Side-chain changes in a nanobody against a Saprospira pyrophosphohydrolase

The target is pyrimidine (deoxy)nucleoside triphosphate pyrophosphohydrolase from Saprospira: MKIITVVAAIWQRADGRFFLAQRATGQSFAGQWEFPGGKLEAQETEPQALAREMEEEFGVQAQIGPFFMESLHPYKPQKTIRLRAYWIKSVQGVPQALEHAQLAWVLPQELLNYSLSQADIPIAKALLEQLD

The starting binder is a 123-residue nanobody (VHH): QVQLVESGGGLVQAGGSLRLSCAASGAISSFALLTWFRQAPGKEREFVAAVDTEIDSTTYLPSVKGRFTISRDNAKNTVYLQMSSLKPEDTAVYYCGGLLRNPGDPDKFNDYWGQGTQVTVSS

Computed backbone of the complex, before any changes:
């Protein structure tokens, strides 16, 4: 089993809404919504990878906060995504959809109304449970 | 070390039900991920179902979602795949698998596989 580590951003705005991005057409899982991020490159730490992805995908400079949770999601023969989600501490700039079809700021109780990728559903559920 | 042994396969008519079992020689509660895969003749091995044991989250192949249920019994060290509304397309050898975190490096995993059990769904 090959493990592919992917980092994901949990970015919450001051009004409590979470940042989601919709995967573009012509990509794997097109049209699914996600907590955005990407794979690690050689010799990156997970926070470094996530900061780079936020700049590449949205044109913003993000300060990465603490680790939130990990989930394991098998998606291909002998391949498993290891999704590692981090809080975003702060962001400079206004996000632009440089690689995604759409961006959205979503109330916590509405997260599961979006067509999330299977790997992101556990993150959304855990965030909703924290509101109790 | 850890062995995984599947059982419960067989011949069933379309629309029928079958429960597969996967017995482990060690504690299944120590696996980070427990899985079912399948392989039809001439096809690549295909993901069917998984449970992430650390967050208690289940994942399914879209074509089996709502028909198959993965579950486990930690006391019996057994993983189950309950299959219902079976279709001829479900005919395959079904494999139980698991990922165990490497004791020296929690970012690395050792994978374990059973030998498989045949499921044949007749029309």
């Amino acid at each position: 089993m090959k493990i592919i580590t992917v980092v994901a951003a949990i970015w919450q705005r001051a009004d409590g809404r979470f940042f989601l991005a919709q995967r573009a057409t012509g990509q794997s899982f097109a049209g699914q919504w996600e907590f955005p991020g990407g794979k690690l490159e050689a010799q990156e730490t997970e926070p470094q990878a996530l900061a780079r992805e936020m700049e590449e995908e949205f044109g913003v400079q993000a300060q990465i906060g603490p680790f939130f949770m990990e989930s394991l999601h098998p998606y291909k023969p002998q391949k498993t995504i290891r999704l590692r989600a981090y809080w975003i501490k702060s962001v400079q700039g206004v996000p632009q959809a440089l690689e995604h079809a759409q961006l959205a700021w979503v109330l916590p109780q509405e997260l599961l109304n979006y067509s999330l990728s299977q790997a992101d559903i556990p993150i959304a559920k855990a965030l909703l449970e924290q509101l109790d | 070390q850890v062995q995984l042994v599947e059982s419960g396969g067989g011949l069933v008519q379309a629309g029928g039900s079958l429960r597969l079992s996967c017995a482990a020689s060690g504690a299944i509660s120590s696996f980070a991920l427990l899985t079912w895969f399948r392989q039809a003749p001439g096809k690549e091995r295909e993901f069917v179902a998984a449970v992430d044991t650390e967050i208690d989250s289940t994942t399914y192949l879209p074509s089996v979602k709502g028909r198959f249920t993965i579950s486990r019994d930690n006391a019996k060290n057994t993983v189950y795949l309950q299959m219902s509304s079976l279709k001829p397309e479900d005919t395959a050898v079904y494999y139980c698998g698991g990922l165990l975190r490497n004791p020296g490096d929690p970012d690395k995993f050792n994978d374990y596989w059973g030998q498989g059990t045949q499921v044949t769904v007749s029309s």

The site centres on the target strand from Met69 to Lys76 and the following loop at Pro77. It also takes in the N-terminal Met1 and Ile3, the strand residues Thr80 and Arg82, and a helical surface from Gln118 to Lys125. Numbering is sequential along each chain and follows no antibody scheme. All structures and binding outcomes here are computed rather than measured.

The first design changes Thr59→Ser in CDR2 and, modelled in complex with the target, is seemingly a stronger binder. Threonine rests against the target's His73 and Gln118, whereas serine, a methyl group smaller, only grazes His73. Binder Trp113 also loses contact with target Met1. These losses do not explain the gain. Ser59 enters the working design, the best so far and the basis for the next change.

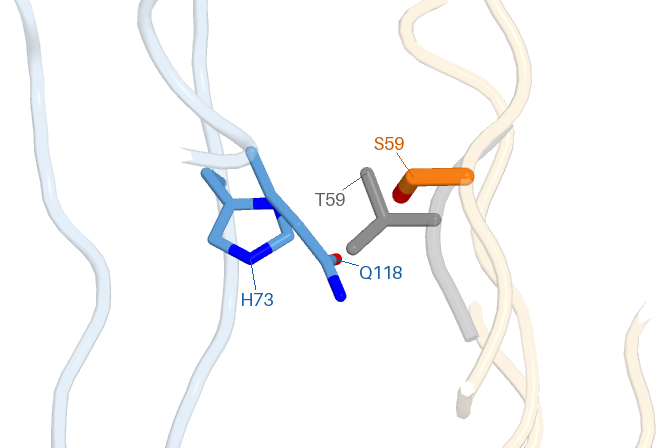
Thr59→Ser beside target His73 and Gln118, with the old side chain gray, the new one orange and target residues blue. These views use one predicted model apiece and draw its polar contacts as dashes; the text counts only contacts that most of the models share.

The Leu33→Trp variant, in CDR1, is predicted to associate far less readily than the working design. Leucine lies against the target's Leu72 and Pro74, in the middle of the site, and with tryptophan the binder cannot be placed reliably. The indole is probably too large for this space. Leu33 stays.

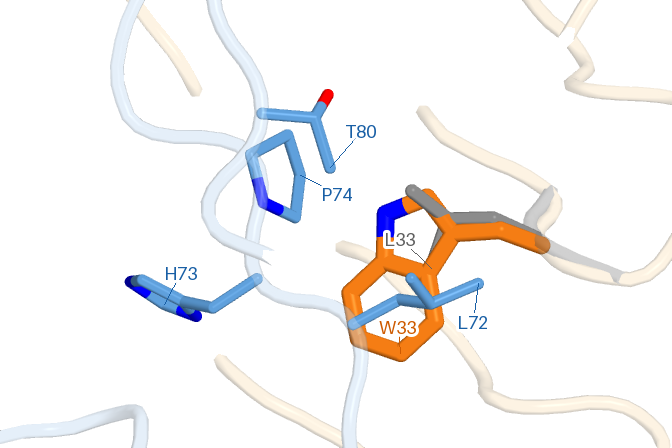
Leu33→Trp laid onto the earlier design's pose, with target Leu72, His73, Pro74 and Thr80.

Asp52→Gln, in CDR2, gives a variant expected to bind the target better. Glutamine keeps aspartate's hydrogen bond to the backbone of target Leu72, adds a hydrogen bond to target Ser71 and fits against both residues, while binder Ile55 gives up its contact with Ser71. The longer, neutral side chain seems to reach this strand more fully. Gln52 is carried forward.

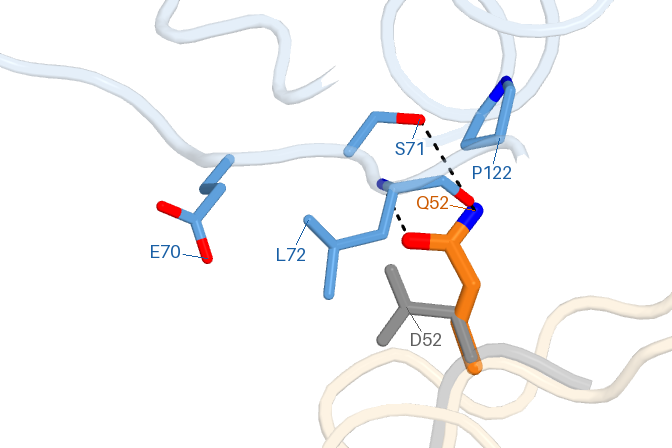
Asp52→Gln with target Glu70, Ser71, Leu72 and Pro122.

Against the target, the Phe109→Val form is predicted to perform far worse than the working design. The CDR3 ring spans the target's Ile3, Leu72 and Arg82, while valine reaches only Met1 and Ile3. Binder Asp107 also stops leaning on Arg82, although Gln52 gains a hydrogen bond to the backbone of target Glu70. Valine probably leaves too much nonpolar surface uncovered, and Phe109 stays.

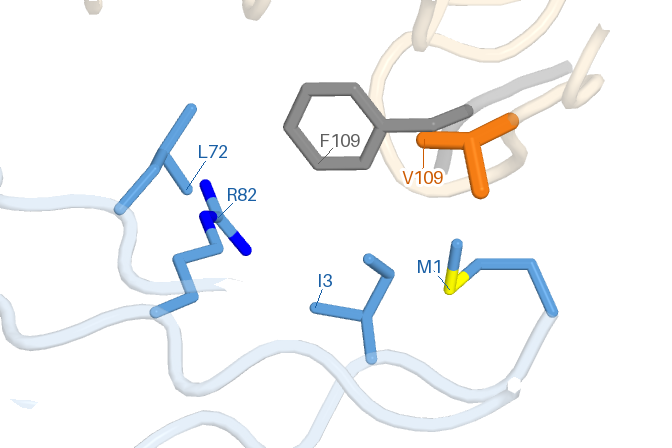
Phe109→Val with target Met1, Ile3, Leu72 and Arg82.

The Ile55→Phe variant, modelled with the target, is seemingly a weaker binder. This CDR2 isoleucine touches both Met69 on the target's strand and Pro122 on its helix, and phenylalanine keeps only Met69. Binder Glu54 no longer sits near the like charge of target Glu70, but that apparently does not offset a poorer fit for the flat ring. Ile55 is retained.

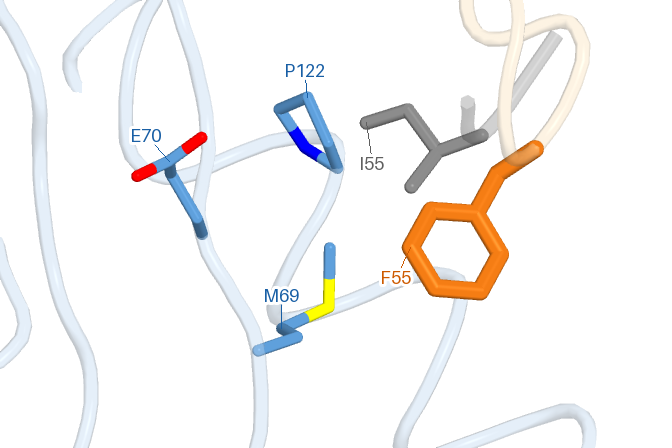
Ile55→Phe with target Met69, Glu70 and Pro122.

With Ala50→Val in CDR2, the binder is computed to associate more readily than the working design. Both side chains meet target Pro74, and the differences lie elsewhere. Binder Phe37 gains target Tyr75, Phe47 gains target His73, and the Thr58 backbone forms a hydrogen bond to target Lys125. In CDR3, Leu99 loses target Ile3 and Phe109 loses target Arg82. Valine may fill the space by the proline better and subtly reseat the binder. Val50 is adopted.

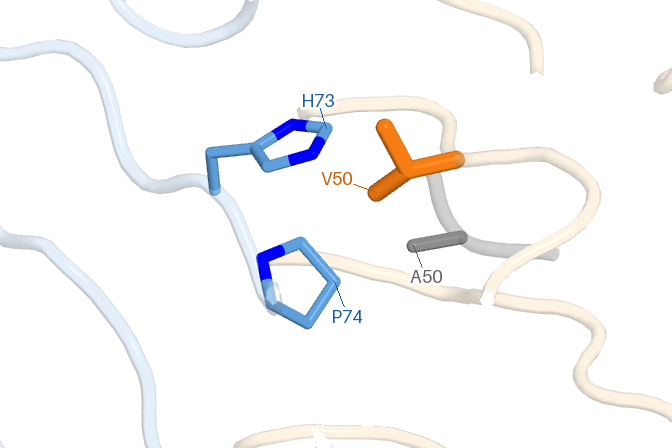
Ala50→Val with target His73 and Pro74.

The Asp111→Thr variant, in CDR3, is predicted to bind the target about as well. Either residue lies against target Met1. Binder Leu99 trades Met1 for target Ile3 and Phe109 regains target Arg82, while Thr58 loses its hydrogen bond to target Lys125. The charge seems dispensable, but the working design keeps Asp111.

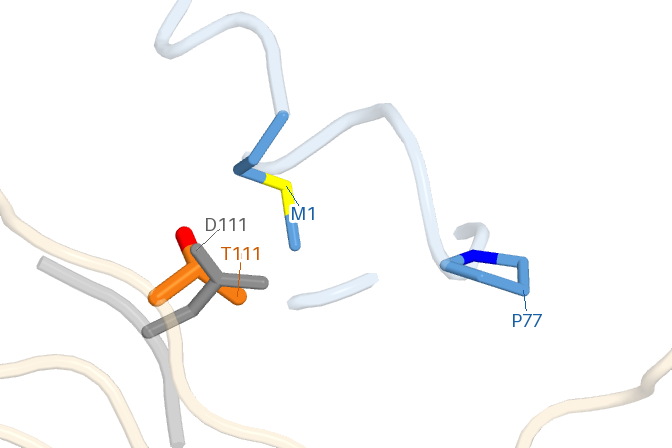
Asp111→Thr with target Met1 and Pro77.

Against the target, the Thr58→Leu form is computed to perform on a par with the working design. This CDR2 position loses its backbone hydrogen bond to target Lys125, which leucine only brushes, while framework Glu44 gains a salt bridge to target Lys76. The loss and gain may cancel. Thr58 stays.

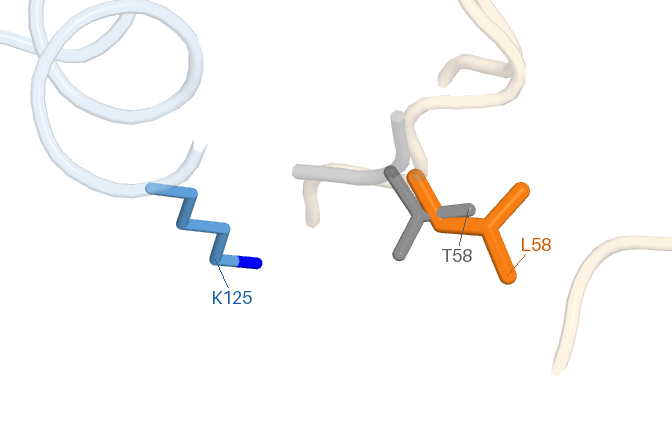
Thr58→Leu with target Lys125.

Modelled in the complex, the Asp107→Gln variant seems no different as a binder. The CDR3 aspartate both touches target Arg82 and forms a salt bridge with it. Glutamine keeps the contact without the charge pairing, which suggests that this bridge adds little. The change is not taken up.

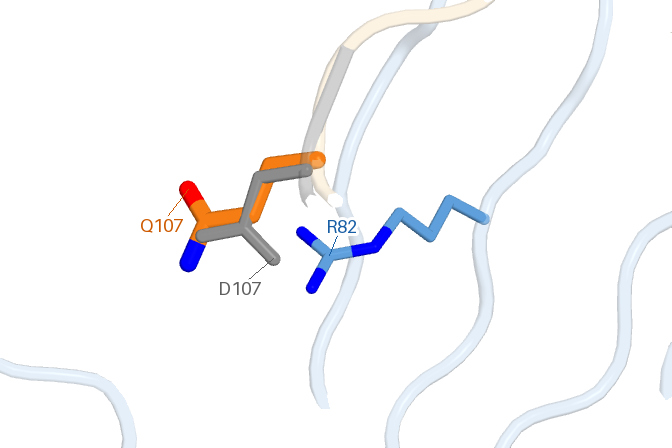
Asp107→Gln with target Arg82.

The Arg101→His variant, also in CDR3, is expected to associate less readily than the working design. Arginine forms a salt bridge with target Glu70, despite lying near the target's positive Arg82. Histidine, shorter and mostly neutral, finds no lasting contact, and binder Asp107 fits less closely against Arg82. Losing the bridge is the likely cost, and Arg101 stays.

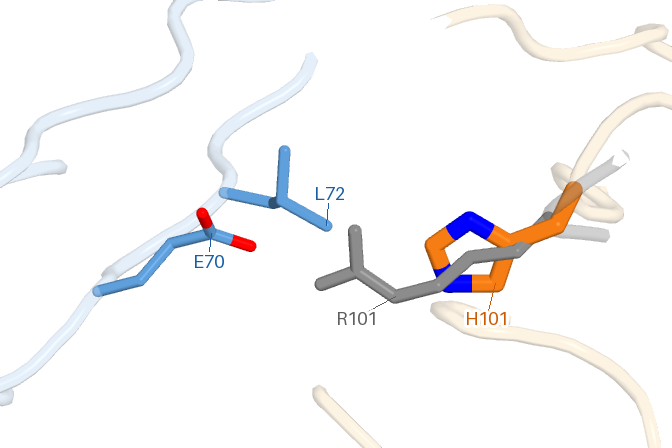
Arg101→His with target Glu70 and Leu72.

Ser59→Thr restores the starting residue, and this variant is predicted to bind the target better. Serine by now only skims the target's Gln118, Ile121 and Pro122, whereas threonine settles against Ile121. Binder Glu44 also gains a salt bridge to target Lys76. The earlier preference is reversed, perhaps because Gln52 and Val50 have altered how CDR2 meets the helix. Thr59 returns to the working design.

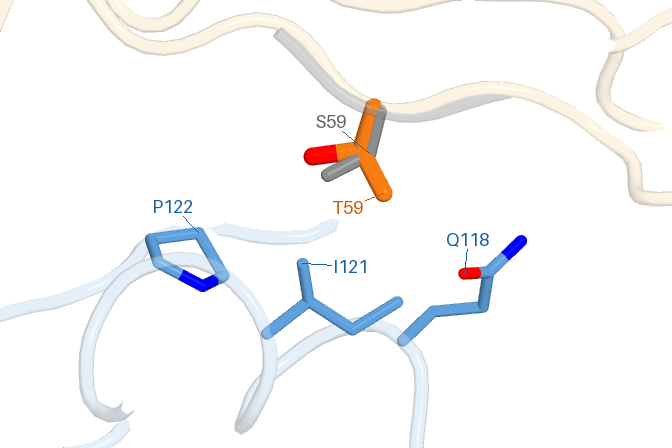
Ser59→Thr with target Gln118, Ile121 and Pro122.

Against the target, the Arg101→Tyr form is predicted to perform far worse than the working design. Tyrosine cannot replace the salt bridge to target Glu70 and makes no consistent contact of its own. The losses extend across the interface: binder Phe37 parts from target Tyr75, Glu44 loses its bridge to target Lys76, and Gln52 loses its hydrogen bond to target Ser71. Arginine, which may help hold the whole pose, is kept.

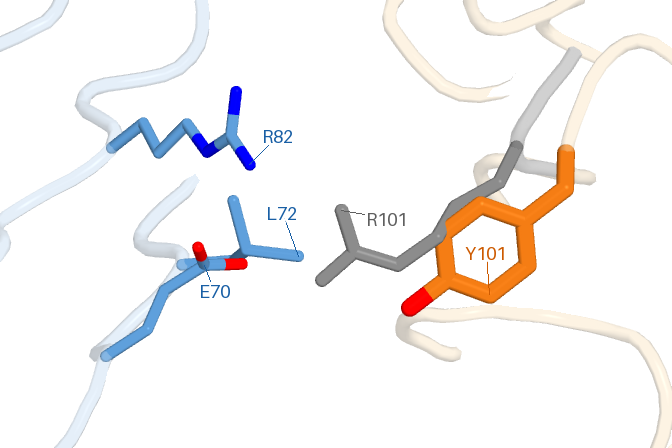
Arg101→Tyr with target Glu70, Leu72 and Arg82.

The Ala32→Glu variant, in CDR1, is modelled as a much weaker binder. Alanine makes only glancing contact with target Leu72, while glutamate brings a negative charge close to target Glu70. Binder Glu54 is no longer near Glu70, but the Glu44 bridge to target Lys76 and the Gln52 hydrogen bond to target Ser71 both disappear. Repulsion plausibly shifts the binder. Ala32 stays.

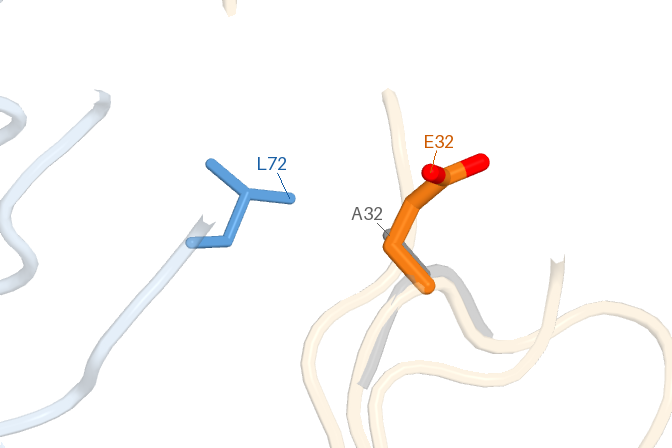
Ala32→Glu with target Leu72.

With Thr59→Val, the binder is expected to associate about as readily as the working design. Valine swaps the hydroxyl for a methyl and touches the target's His73, Gln118 and Pro122 as well as Ile121. The wider contact brings no clear gain, so a small branched shape may be enough in this setting. Thr59 is retained.

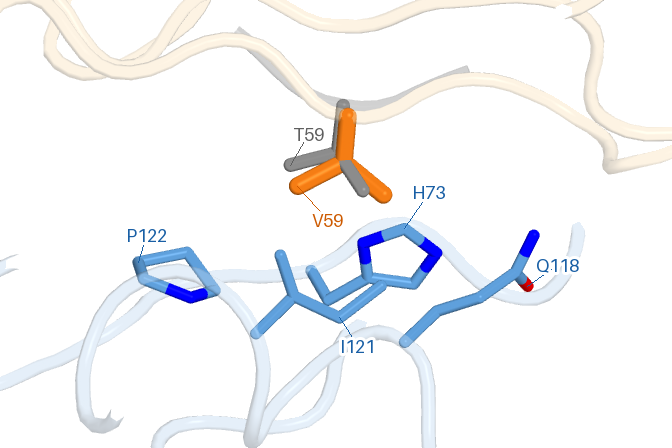
Thr59→Val with target His73, Gln118, Ile121 and Pro122.

The Leu99→Tyr variant, in CDR3, is computed to bind the target worse. Tyrosine keeps leucine's contacts with target Met1 and Thr80 and extends to Pro74, which binder Thr35 then loses. Binder Thr59 gains target His73, and Phe109 gains target Met1. Despite these additions, the ring may disturb the existing fit around the proline. Leu99 stays.

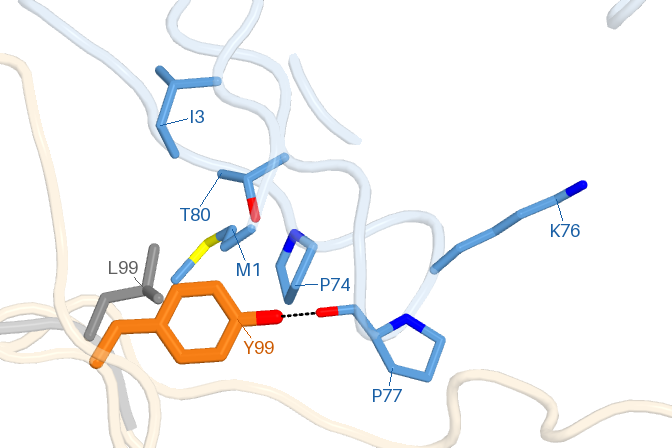
Leu99→Tyr with target Met1, Ile3, Pro74, Lys76, Pro77 and Thr80.

Against the target, the Arg101→Glu form is predicted to perform far worse than the working design. No dependable model of the complex emerges, so the new contacts are unknown. Reversing the charge presumably turns the attraction to target Glu70 into repulsion, and the nearby target Arg82 does not appear to compensate. Arg101 is kept.

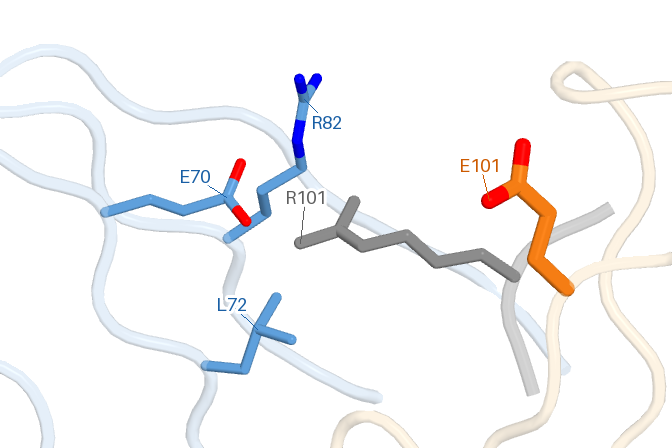
Arg101→Glu laid onto the earlier design's pose, with target Glu70, Leu72 and Arg82.

The best design overall differs from the start by Ala50→Val and Asp52→Gln. Its interface is modelled with confidence, and it is predicted to bind far better than the starting nanobody.

Its sequence is: QVQLVESGGGLVQAGGSLRLSCAASGAISSFALLTWFRQAPGKEREFVAVVQTEIDSTTYLPSVKGRFTISRDNAKNTVYLQMSSLKPEDTAVYYCGGLLRNPGDPDKFNDYWGQGTQVTVSS

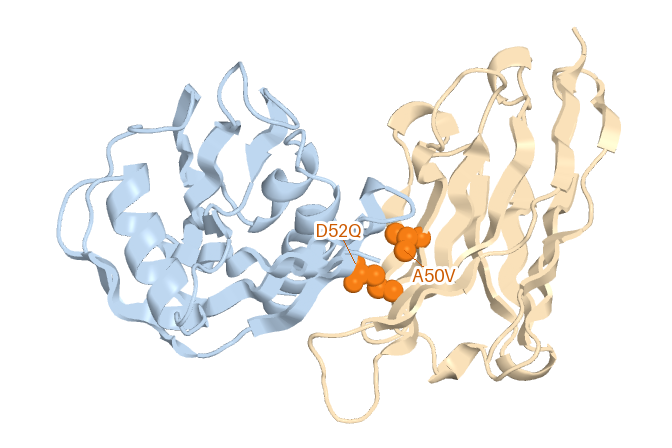
The whole final complex, with the target pale blue, the binder pale orange and the changed side chains, Val50 and Gln52, as orange spheres.

The predictions favor a binder that covers the target's Leu72 and Pro74 with closely fitted nonpolar side chains: leucine at 33, valine at 50 and a large ring at 109, alongside framework Phe37 and Phe47. They also favor glutamine at 52, hydrogen bonding to target Ser71 and the Leu72 backbone, and a long, positive arginine at 101 to pair with target Glu70. Once Val50 and Gln52 are present, a small branched residue, threonine or valine, suits binder position 59 against the helix. Binder positions 58, 107 and 111 tolerate the replacements tried.

On the binder, the predictions argue against aromatic bulk at 33, 55 or 99, shrinking Phe109, exchanging Arg101 for a ring, and placing an acid at 32 or 101, near the target's Glu70.